# Mutating a nanobody against a Litoribrevibacter ATP-cone protein

The target is an ATP-cone domain-containing protein from Litoribrevibacter. The site is a helical surface that mixes hydrophobic and charged side chains, and the binder is a 119-residue nanobody.

Target sequence: MNRTYKLIAEQGLPKFFLDGAQKYPFDAEKIFQDFYMLGKETREFKGRDASDLTNKALAIISSHKQQDAVGRSDVHNIITDLLYMCGYAKAAIFVKQRQQLQS

Starting nanobody: QVQLVESGGGLVQAGGSLRLSCAASGYISSLKIFGWYRQAPGKERELVAGIYWGSGGTYYADSVKGRFTISRDNAKNTVYLQMNSLKPEDTAVYYCAALDRDRPGLIYWGQGTQVTVSS

A model of the two together, with the target as the first chain:
Amino acid sequence: MNRTYKLIAEQGLPKFFLDGAQKYPFDAEKIFQDFYMLGKETREFKGRDASDLTNKALAIISSHKQQDAVGRSDVHNIITDLLYMCGYAKAAIFVKQRQQLQS
Amino acid sequence: QVQLVESGGGLVQAGGSLRLSCAASGYISSLKIFGWYRQAPGKERELVAGIYWGSGGTYYADSVKGRFTISRDNAKNTVYLQMNSLKPEDTAVYYCAALDRDRPGLIYWGQGTQVTVSS
């Protein structure tokens, strides 16, 4: 995969996503792919913007880490918040609706 | 209603520093995230820095990382932007904004404060 972004090597990124009682390996690439597909599907932003959004999300996640895991719903809320703050309202609504279906 | 009032803008030489303040008033218990945006003449408004009111988590645009610091004072319901190592390209109107917790996508905006960085 030829990336157009550089992920921040932050101290304190968690090792796991937590979804209820289930633990999944944390993968910053999945966050980037989510932003990338959201920008593509909504036509609101492109790969560079997706990289920028990803780095912001990682910074927030690393600043909130108290344990070795981050909740899946917390990640989705961070993604939605960033999308609203950057003016990508369609993508934000899409994420919020998707989250409600997955819970 | 929520009101946001920016202050602290001005003229400064390159390499200098300024501190912007954003005082929030009204029904501020509904605010989730504060952000600083800037808009230079002929350019689109951009998000510069943000802070979660509850957790204190912060994020920055790449162009200001390491030079700008967003912070808060809960007792004064005020958010600050400390701007160091200022460059002429930082010249813009700076706006404070806040995202509502309960009303999806609702953002409250301040009126803006001018920052001018001369070489």

Numbering is sequential along each chain rather than by an antibody scheme. Binding has not been measured, and every structure and outcome here is a computed prediction.

At the start, the binder's CDR2 loop sets Tyr52 against target Ile60 and Asp81, Ser55 against His64, and Tyr59 against Lys56, Ile60 and Leu82. Lys32 in CDR1 forms a salt bridge with target Asp81. Binder Ile33, Tyr37, Leu47 and Leu99 gather around target Met85, and Pro104 in CDR3 rests on target Tyr84. Each design is built from and compared with the best so far, called the working design.

## Design 1: Thr58Ala and Pro104Asp

The Thr58Ala, Pro104Asp variant, modelled in complex with the target, is seemingly a stronger binder than the starting nanobody. Binder position 104 trades packing on target Tyr84 for a salt bridge with Lys96, while position 58 in CDR2 only grazes the target before and after. Binder Arg101 also replaces Lys32 as the partner of target Asp81. The new charge pair at 104 is a plausible cause, though neither mutation is tested alone. Both are kept.

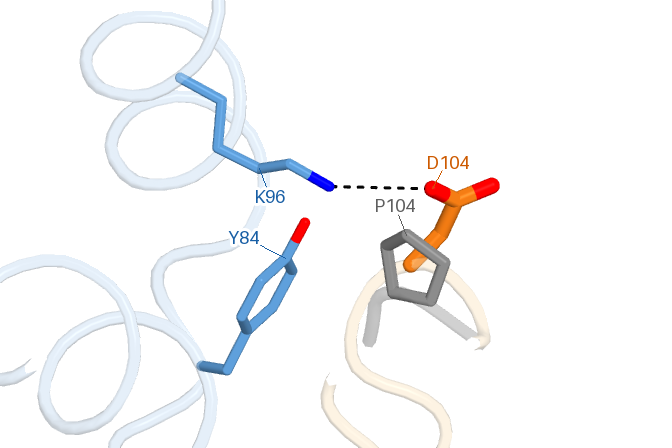
Pro104Asp with target Tyr84 and Lys96, showing the old side chain in gray, the new one in orange and target residues in blue. Only one of the repeated predictions is pictured each time, with dashes for its possible hydrogen bonds; only those that persist from model to model count as bonds in the text.

## Design 2: Tyr52Arg

The binder bearing Tyr52Arg is predicted to stick to the target less well than the working design. The tyrosine lies against target Ile60, His64 and Asp81 and hydrogen bonds to the aspartate. Arginine makes a salt bridge with Asp81 and touches Ile60 and Ile78, but leaves His64. The added charge apparently does not make up for the ring, so Tyr52 stays.

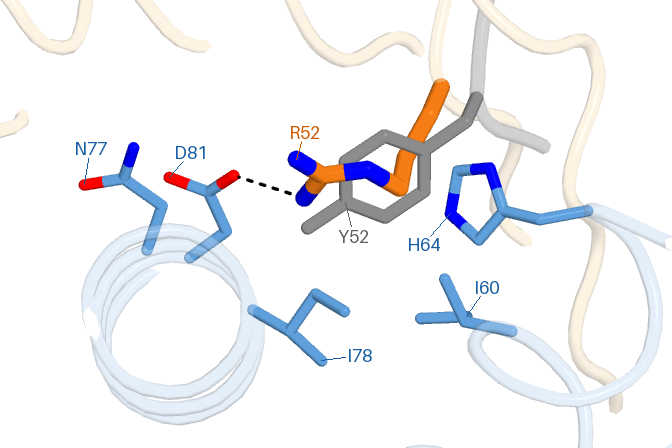
Tyr52Arg with target Ile60, His64, Asn77, Ile78 and Asp81.

## Design 3: Tyr52Phe and Arg101Tyr

With Tyr52Phe and Arg101Tyr included, the binder is expected to fall far short of the working design. It can no longer be placed reliably on the target. Phenylalanine lacks the hydroxyl that bonds to target Asp81, and tyrosine at 101 lacks the charge that pairs with the same residue. Losing both may explain the drop, but their shares cannot be separated. Neither mutation is kept.

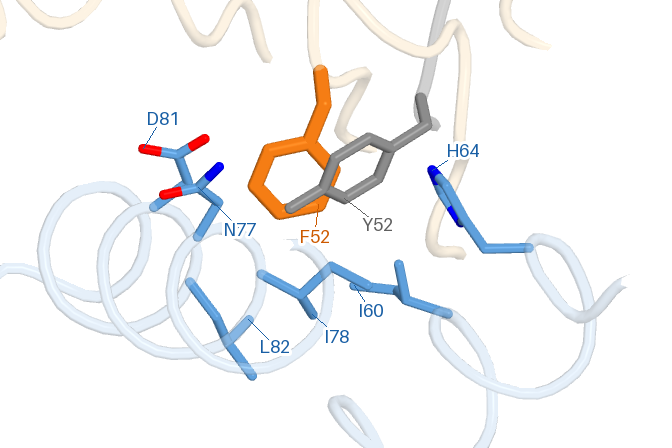
Tyr52Phe with target Ile60, His64, Asn77, Ile78, Asp81 and Leu82.

## Design 4: Gly57Ala

The binder bearing Gly57Ala outperforms the working design in the prediction. This CDR2 glycine only brushes target Ser63, whereas alanine packs against Ile60. The added methyl group probably extends the hydrophobic cover that binder Tyr52 and Tyr59 give that isoleucine, and it may also stiffen the loop. Ala57 joins the working design.

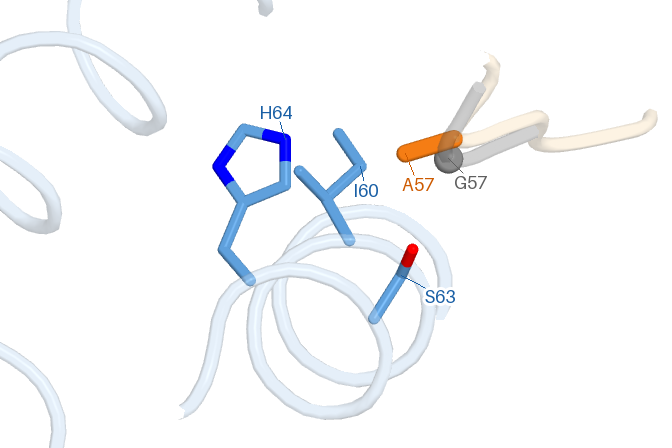
Gly57Ala beside target Ile60, Ser63 and His64.

## Design 5: Leu106Val

Carrying Leu106Val, the modelled complex appears about as stable as that of the working design. Neither side chain at this CDR3 position makes lasting contact with the target, which fits the neutral result. The mutation is not adopted here.

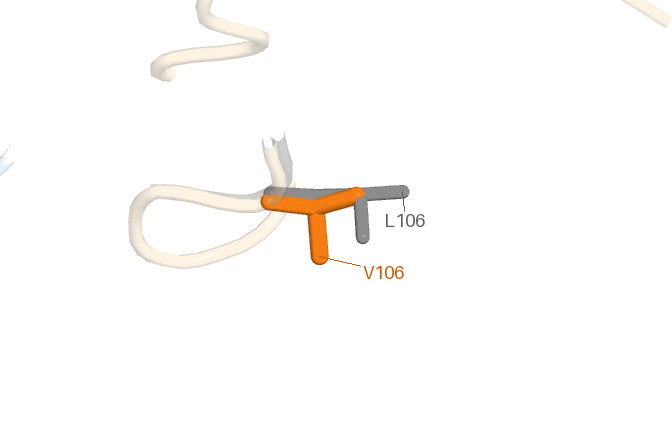
Leu106Val, with no target residue near enough to draw.

## Design 6: Tyr52Asp and Asp104Asn

Modelled with the target, the Tyr52Asp, Asp104Asn variant seems a far weaker binder than the working design. The binder's new Asp52 still touches target Ile60 and hydrogen bonds to His64, but has no contact with Asp81, whose charge it would repel. Asn104 gives up the salt bridge with target Lys96 and makes a backbone hydrogen bond with Tyr84. Either loss could matter, and both mutations are dropped.

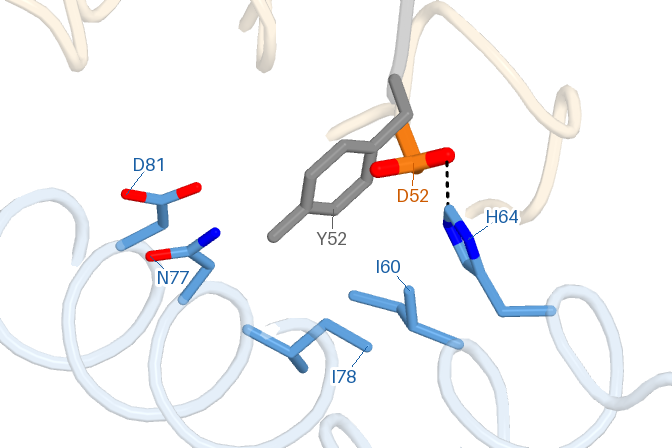
Tyr52Asp with target Ile60, His64, Asn77, Ile78 and Asp81.

## Design 7: Tyr59Arg and Arg101Gln

The binder bearing Tyr59Arg and Arg101Gln is predicted to hold the target far less well than the working design. It docks differently, with Arg59 meeting the target's last residue, Ser103, instead of the Lys56, Ile60 and Leu82 patch that tyrosine covers. Gln101 loses the arginine's contacts with target Asn77 and Asp81. The shift suggests that at least one of the replaced residues helps set the orientation. Both mutations are discarded.

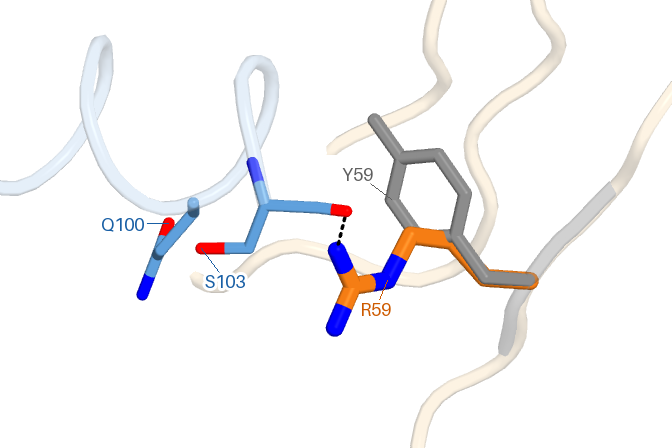
Tyr59Arg near target Gln100 and Ser103, with the old binder laid onto the new pose.

## Design 8: Ile33Val, Asp102Tyr and Leu106Val

With Ile33Val, Asp102Tyr and Leu106Val included, the binder is expected to outbind the working design. Val33 in CDR1 touches target Asp81 and Met85 just as isoleucine does, and CDR3 positions 102 and 106 have no lasting target contact before or after.

The differences lie elsewhere. Binder Lys32 takes back the salt bridge with target Asp81 from Arg101, and Asp104 adds a hydrogen bond to target Tyr84. The loops may settle more favorably, but the mutated residues' own contacts do not explain the gain. All three mutations are carried forward.

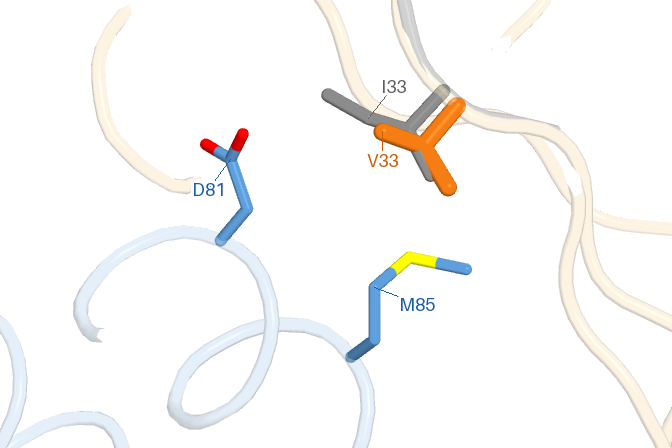
Ile33Val beside target Asp81 and Met85.

## Design 9: Ser55Gly, Tyr59Leu and Leu99Pro

The binder bearing Ser55Gly, Tyr59Leu and Leu99Pro is computed to underperform the working design by a wide margin. No dependable binding geometry emerges. Glycine removes the serine side chain at target His64, leucine takes the aromatic ring off the Ile60 patch, and proline constrains CDR3 where Leu99 meets target Asp81 and Met85. Any of these could contribute, and none is kept.

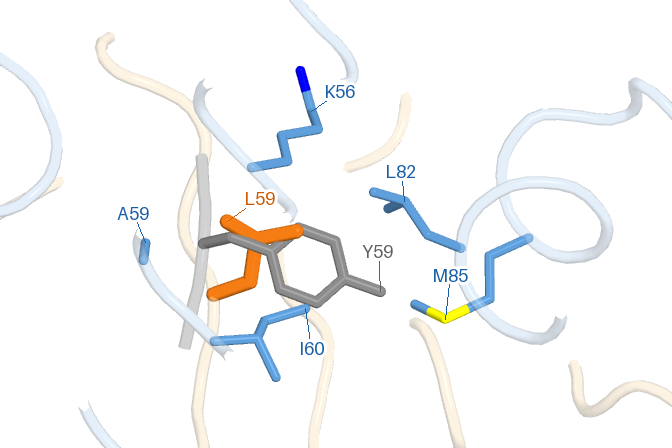
Tyr59Leu with target Lys56, Ala59, Ile60, Leu82 and Met85.

## Design 10: Tyr59Lys

Carrying Tyr59Lys, the modelled complex appears far less stable than that of the working design. This mutation alone leaves the binder's placement uncertain. A flexible, positive side chain is probably a poor substitute for a flat ring over target Ile60 and Leu82, especially beside the positive Lys56. Tyr59 stays.

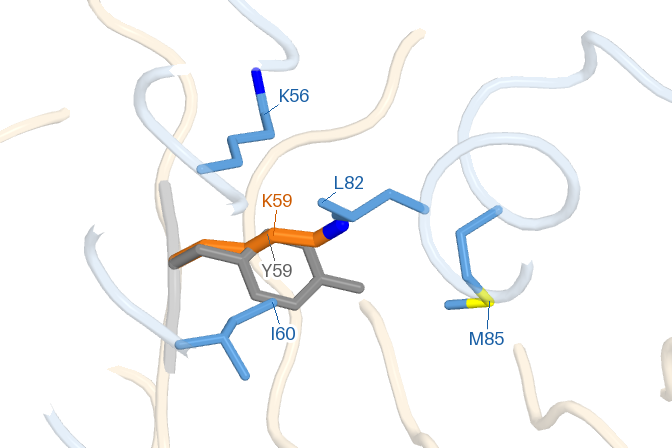
Tyr59Lys laid onto the earlier design's pose, with target Lys56, Ile60, Leu82 and Met85.

## Design 11: Tyr52Gln and Ser55Asn

The Tyr52Gln, Ser55Asn variant, modelled on the target, is seemingly a weaker binder than the working design. Gln52 keeps target Ile60 but loses His64 and Asp81, while Asn55 hydrogen bonds to target Ser63 instead of His64. Both positions thus let go of the histidine, which may add to the cost of the lost bond to Asp81. The pair is set aside.

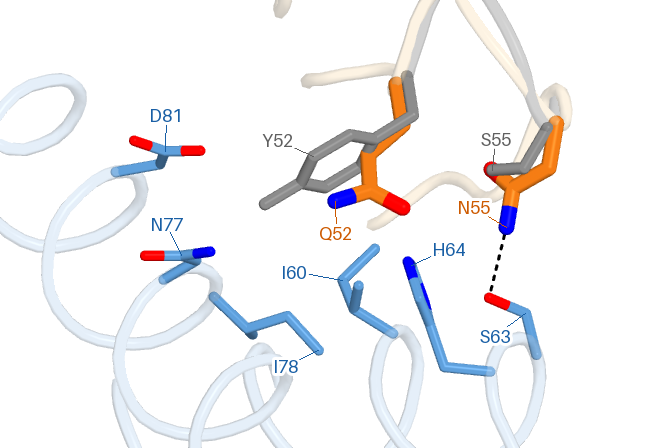
Tyr52Gln and Ser55Asn with target Ile60, Ser63, His64, Asn77, Ile78 and Asp81.

## Design 12: Val33Ile

The binder bearing Val33Ile is predicted to stick about as well as the working design. This reversion preserves the contacts with target Asp81 and Met85, although binder Tyr52 and Ser55 stop packing against His64. Either residue evidently fits, which suggests that Design 8 owes little of its gain to Ile33Val. Val33 remains.

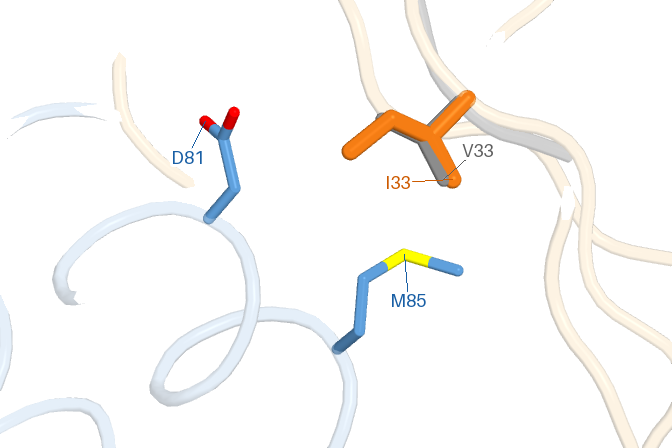
Val33Ile beside target Asp81 and Met85.

## Design 13: Tyr59Arg

With Tyr59Arg as its only mutation, the binder is expected to trail far behind the working design. The tyrosine's packing on target Lys56, Ile60 and Leu82 gives way to an unreliable placement, as it does with lysine. Arginine here is therefore damaging even without the Arg101Gln of Design 7, plausibly because it both removes the ring and adds positive charge. It is not kept.

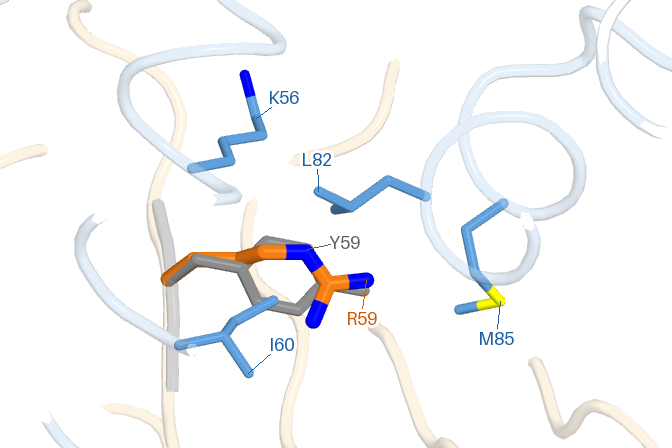
Tyr59Arg laid onto the earlier design's pose, with target Lys56, Ile60, Leu82 and Met85.

## Design 14: Tyr52Arg

The binder bearing Tyr52Arg, now built on the updated working design, underperforms it in the prediction. Arginine again forms a salt bridge with target Asp81, this time packing on neither Ile60 nor His64. The same outcome in two backgrounds suggests that tyrosine's combination of packing and hydrogen bonding is worth more here than a charge pair. Tyr52 is retained.

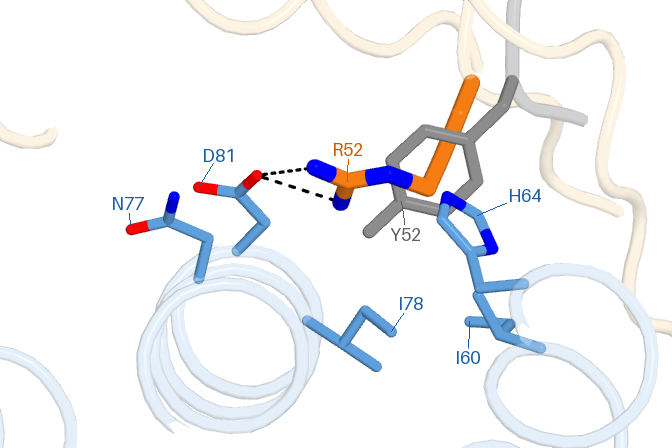
Tyr52Arg among target Ile60, His64, Asn77, Ile78 and Asp81.

## Design 15: Ala58Leu

Carrying Ala58Leu, the computed complex appears less stable than that of the working design. Alanine skims target Ala59, and leucine adds only glancing contact with Ile60 and Ser63. Meanwhile, target His64 loses its packing with binder Tyr52 and its hydrogen bond with Ser55, and target Met85 exchanges binder Val33 for Leu47. The extra bulk may nudge CDR2 out of position. Ala58 stays.

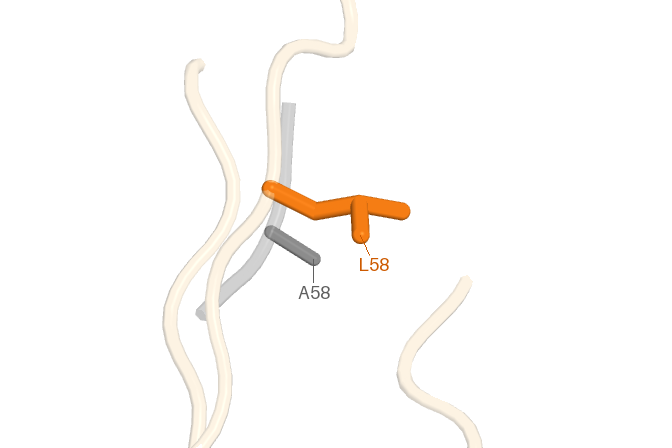
Ala58Leu, with no target residue close enough to be shown.

## Design 16: Leu99Phe

The Leu99Phe variant, modelled in complex, is seemingly a much weaker binder than the working design. Phenylalanine keeps target Asp81 and Met85 and also reaches Tyr84. However, binder Asp104 loses its hydrogen bond to Tyr84, and Arg101 displaces Lys32 at Asp81, undoing the rearrangement of Design 8. The larger ring appears to gain contact at its neighbors' expense, and Leu99 is retained.

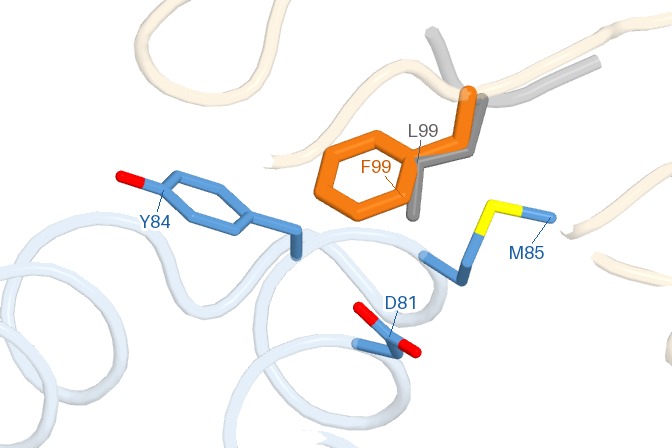
Leu99Phe with target Asp81, Tyr84 and Met85.

## Design 17: Gly35Phe

The binder bearing Gly35Phe is predicted to grip the target far less well than the working design. This CDR1 glycine scarcely reaches target Met85. Phenylalanine packs against it, but binder Leu99 loses its own contact with the methionine and Asp104 loses its bond to target Tyr84. The glycine probably leaves room that Met85 needs, and it stays.

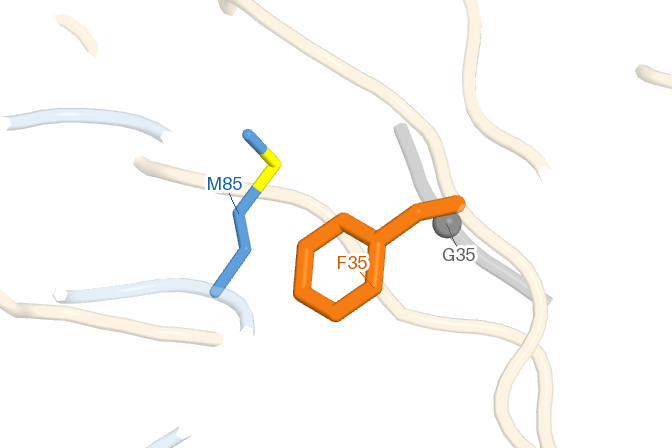
Gly35Phe beside target Met85.

## The final design

The best overall is Design 8, predicted to bind far better than the starting nanobody, with a confidently modelled interface. It carries Ile33Val, Gly57Ala, Thr58Ala, Asp102Tyr, Pro104Asp and Leu106Val.

Final sequence: QVQLVESGGGLVQAGGSLRLSCAASGYISSLKVFGWYRQAPGKERELVAGIYWGSGAAYYADSVKGRFTISRDNAKNTVYLQMNSLKPEDTAVYYCAALDRYRDGVIYWGQGTQVTVSS

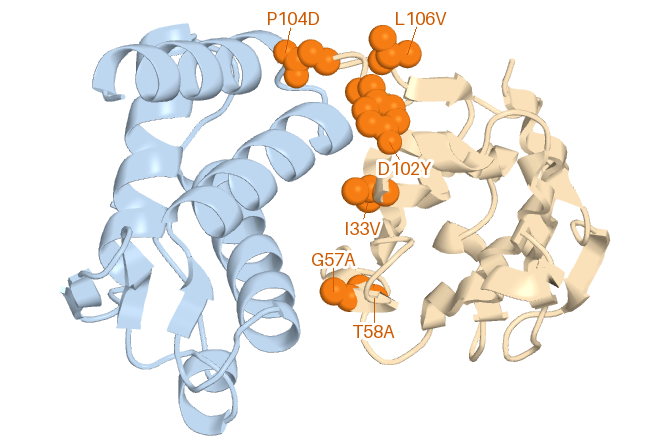
The whole final complex, with the target in pale blue, the binder in pale orange and side chains that differ from the start as orange spheres.

## What this target wants from a binder

The predictions favor tyrosines at binder positions 52 and 59, both against target Ile60. Tyr59 also covers Lys56 and Leu82, while Tyr52 hydrogen bonds to Asp81 and shares His64 with binder Ser55. Alanine is preferred over glycine at 57, although its Ile60 contact is not a steady feature of the final model, and over leucine at 58.

Around target Met85, the favored binder has Tyr37, valine or isoleucine at 33, leucine at 99 and glycine at 35. Its charges complement the target's, with Lys32 at target Asp81 and Asp104 at target Lys96 and Tyr84. The roles of Lys32, Tyr37, Ser55 and Asp104 are inferred from contacts, since none is mutated alone.

The predictions argue against lysine or arginine at 59, against trading Tyr52 for arginine, and against phenylalanine at 35 or 99. On this surface, a new salt bridge or a larger side chain tends to be disfavored when it costs existing packing and hydrogen bonds.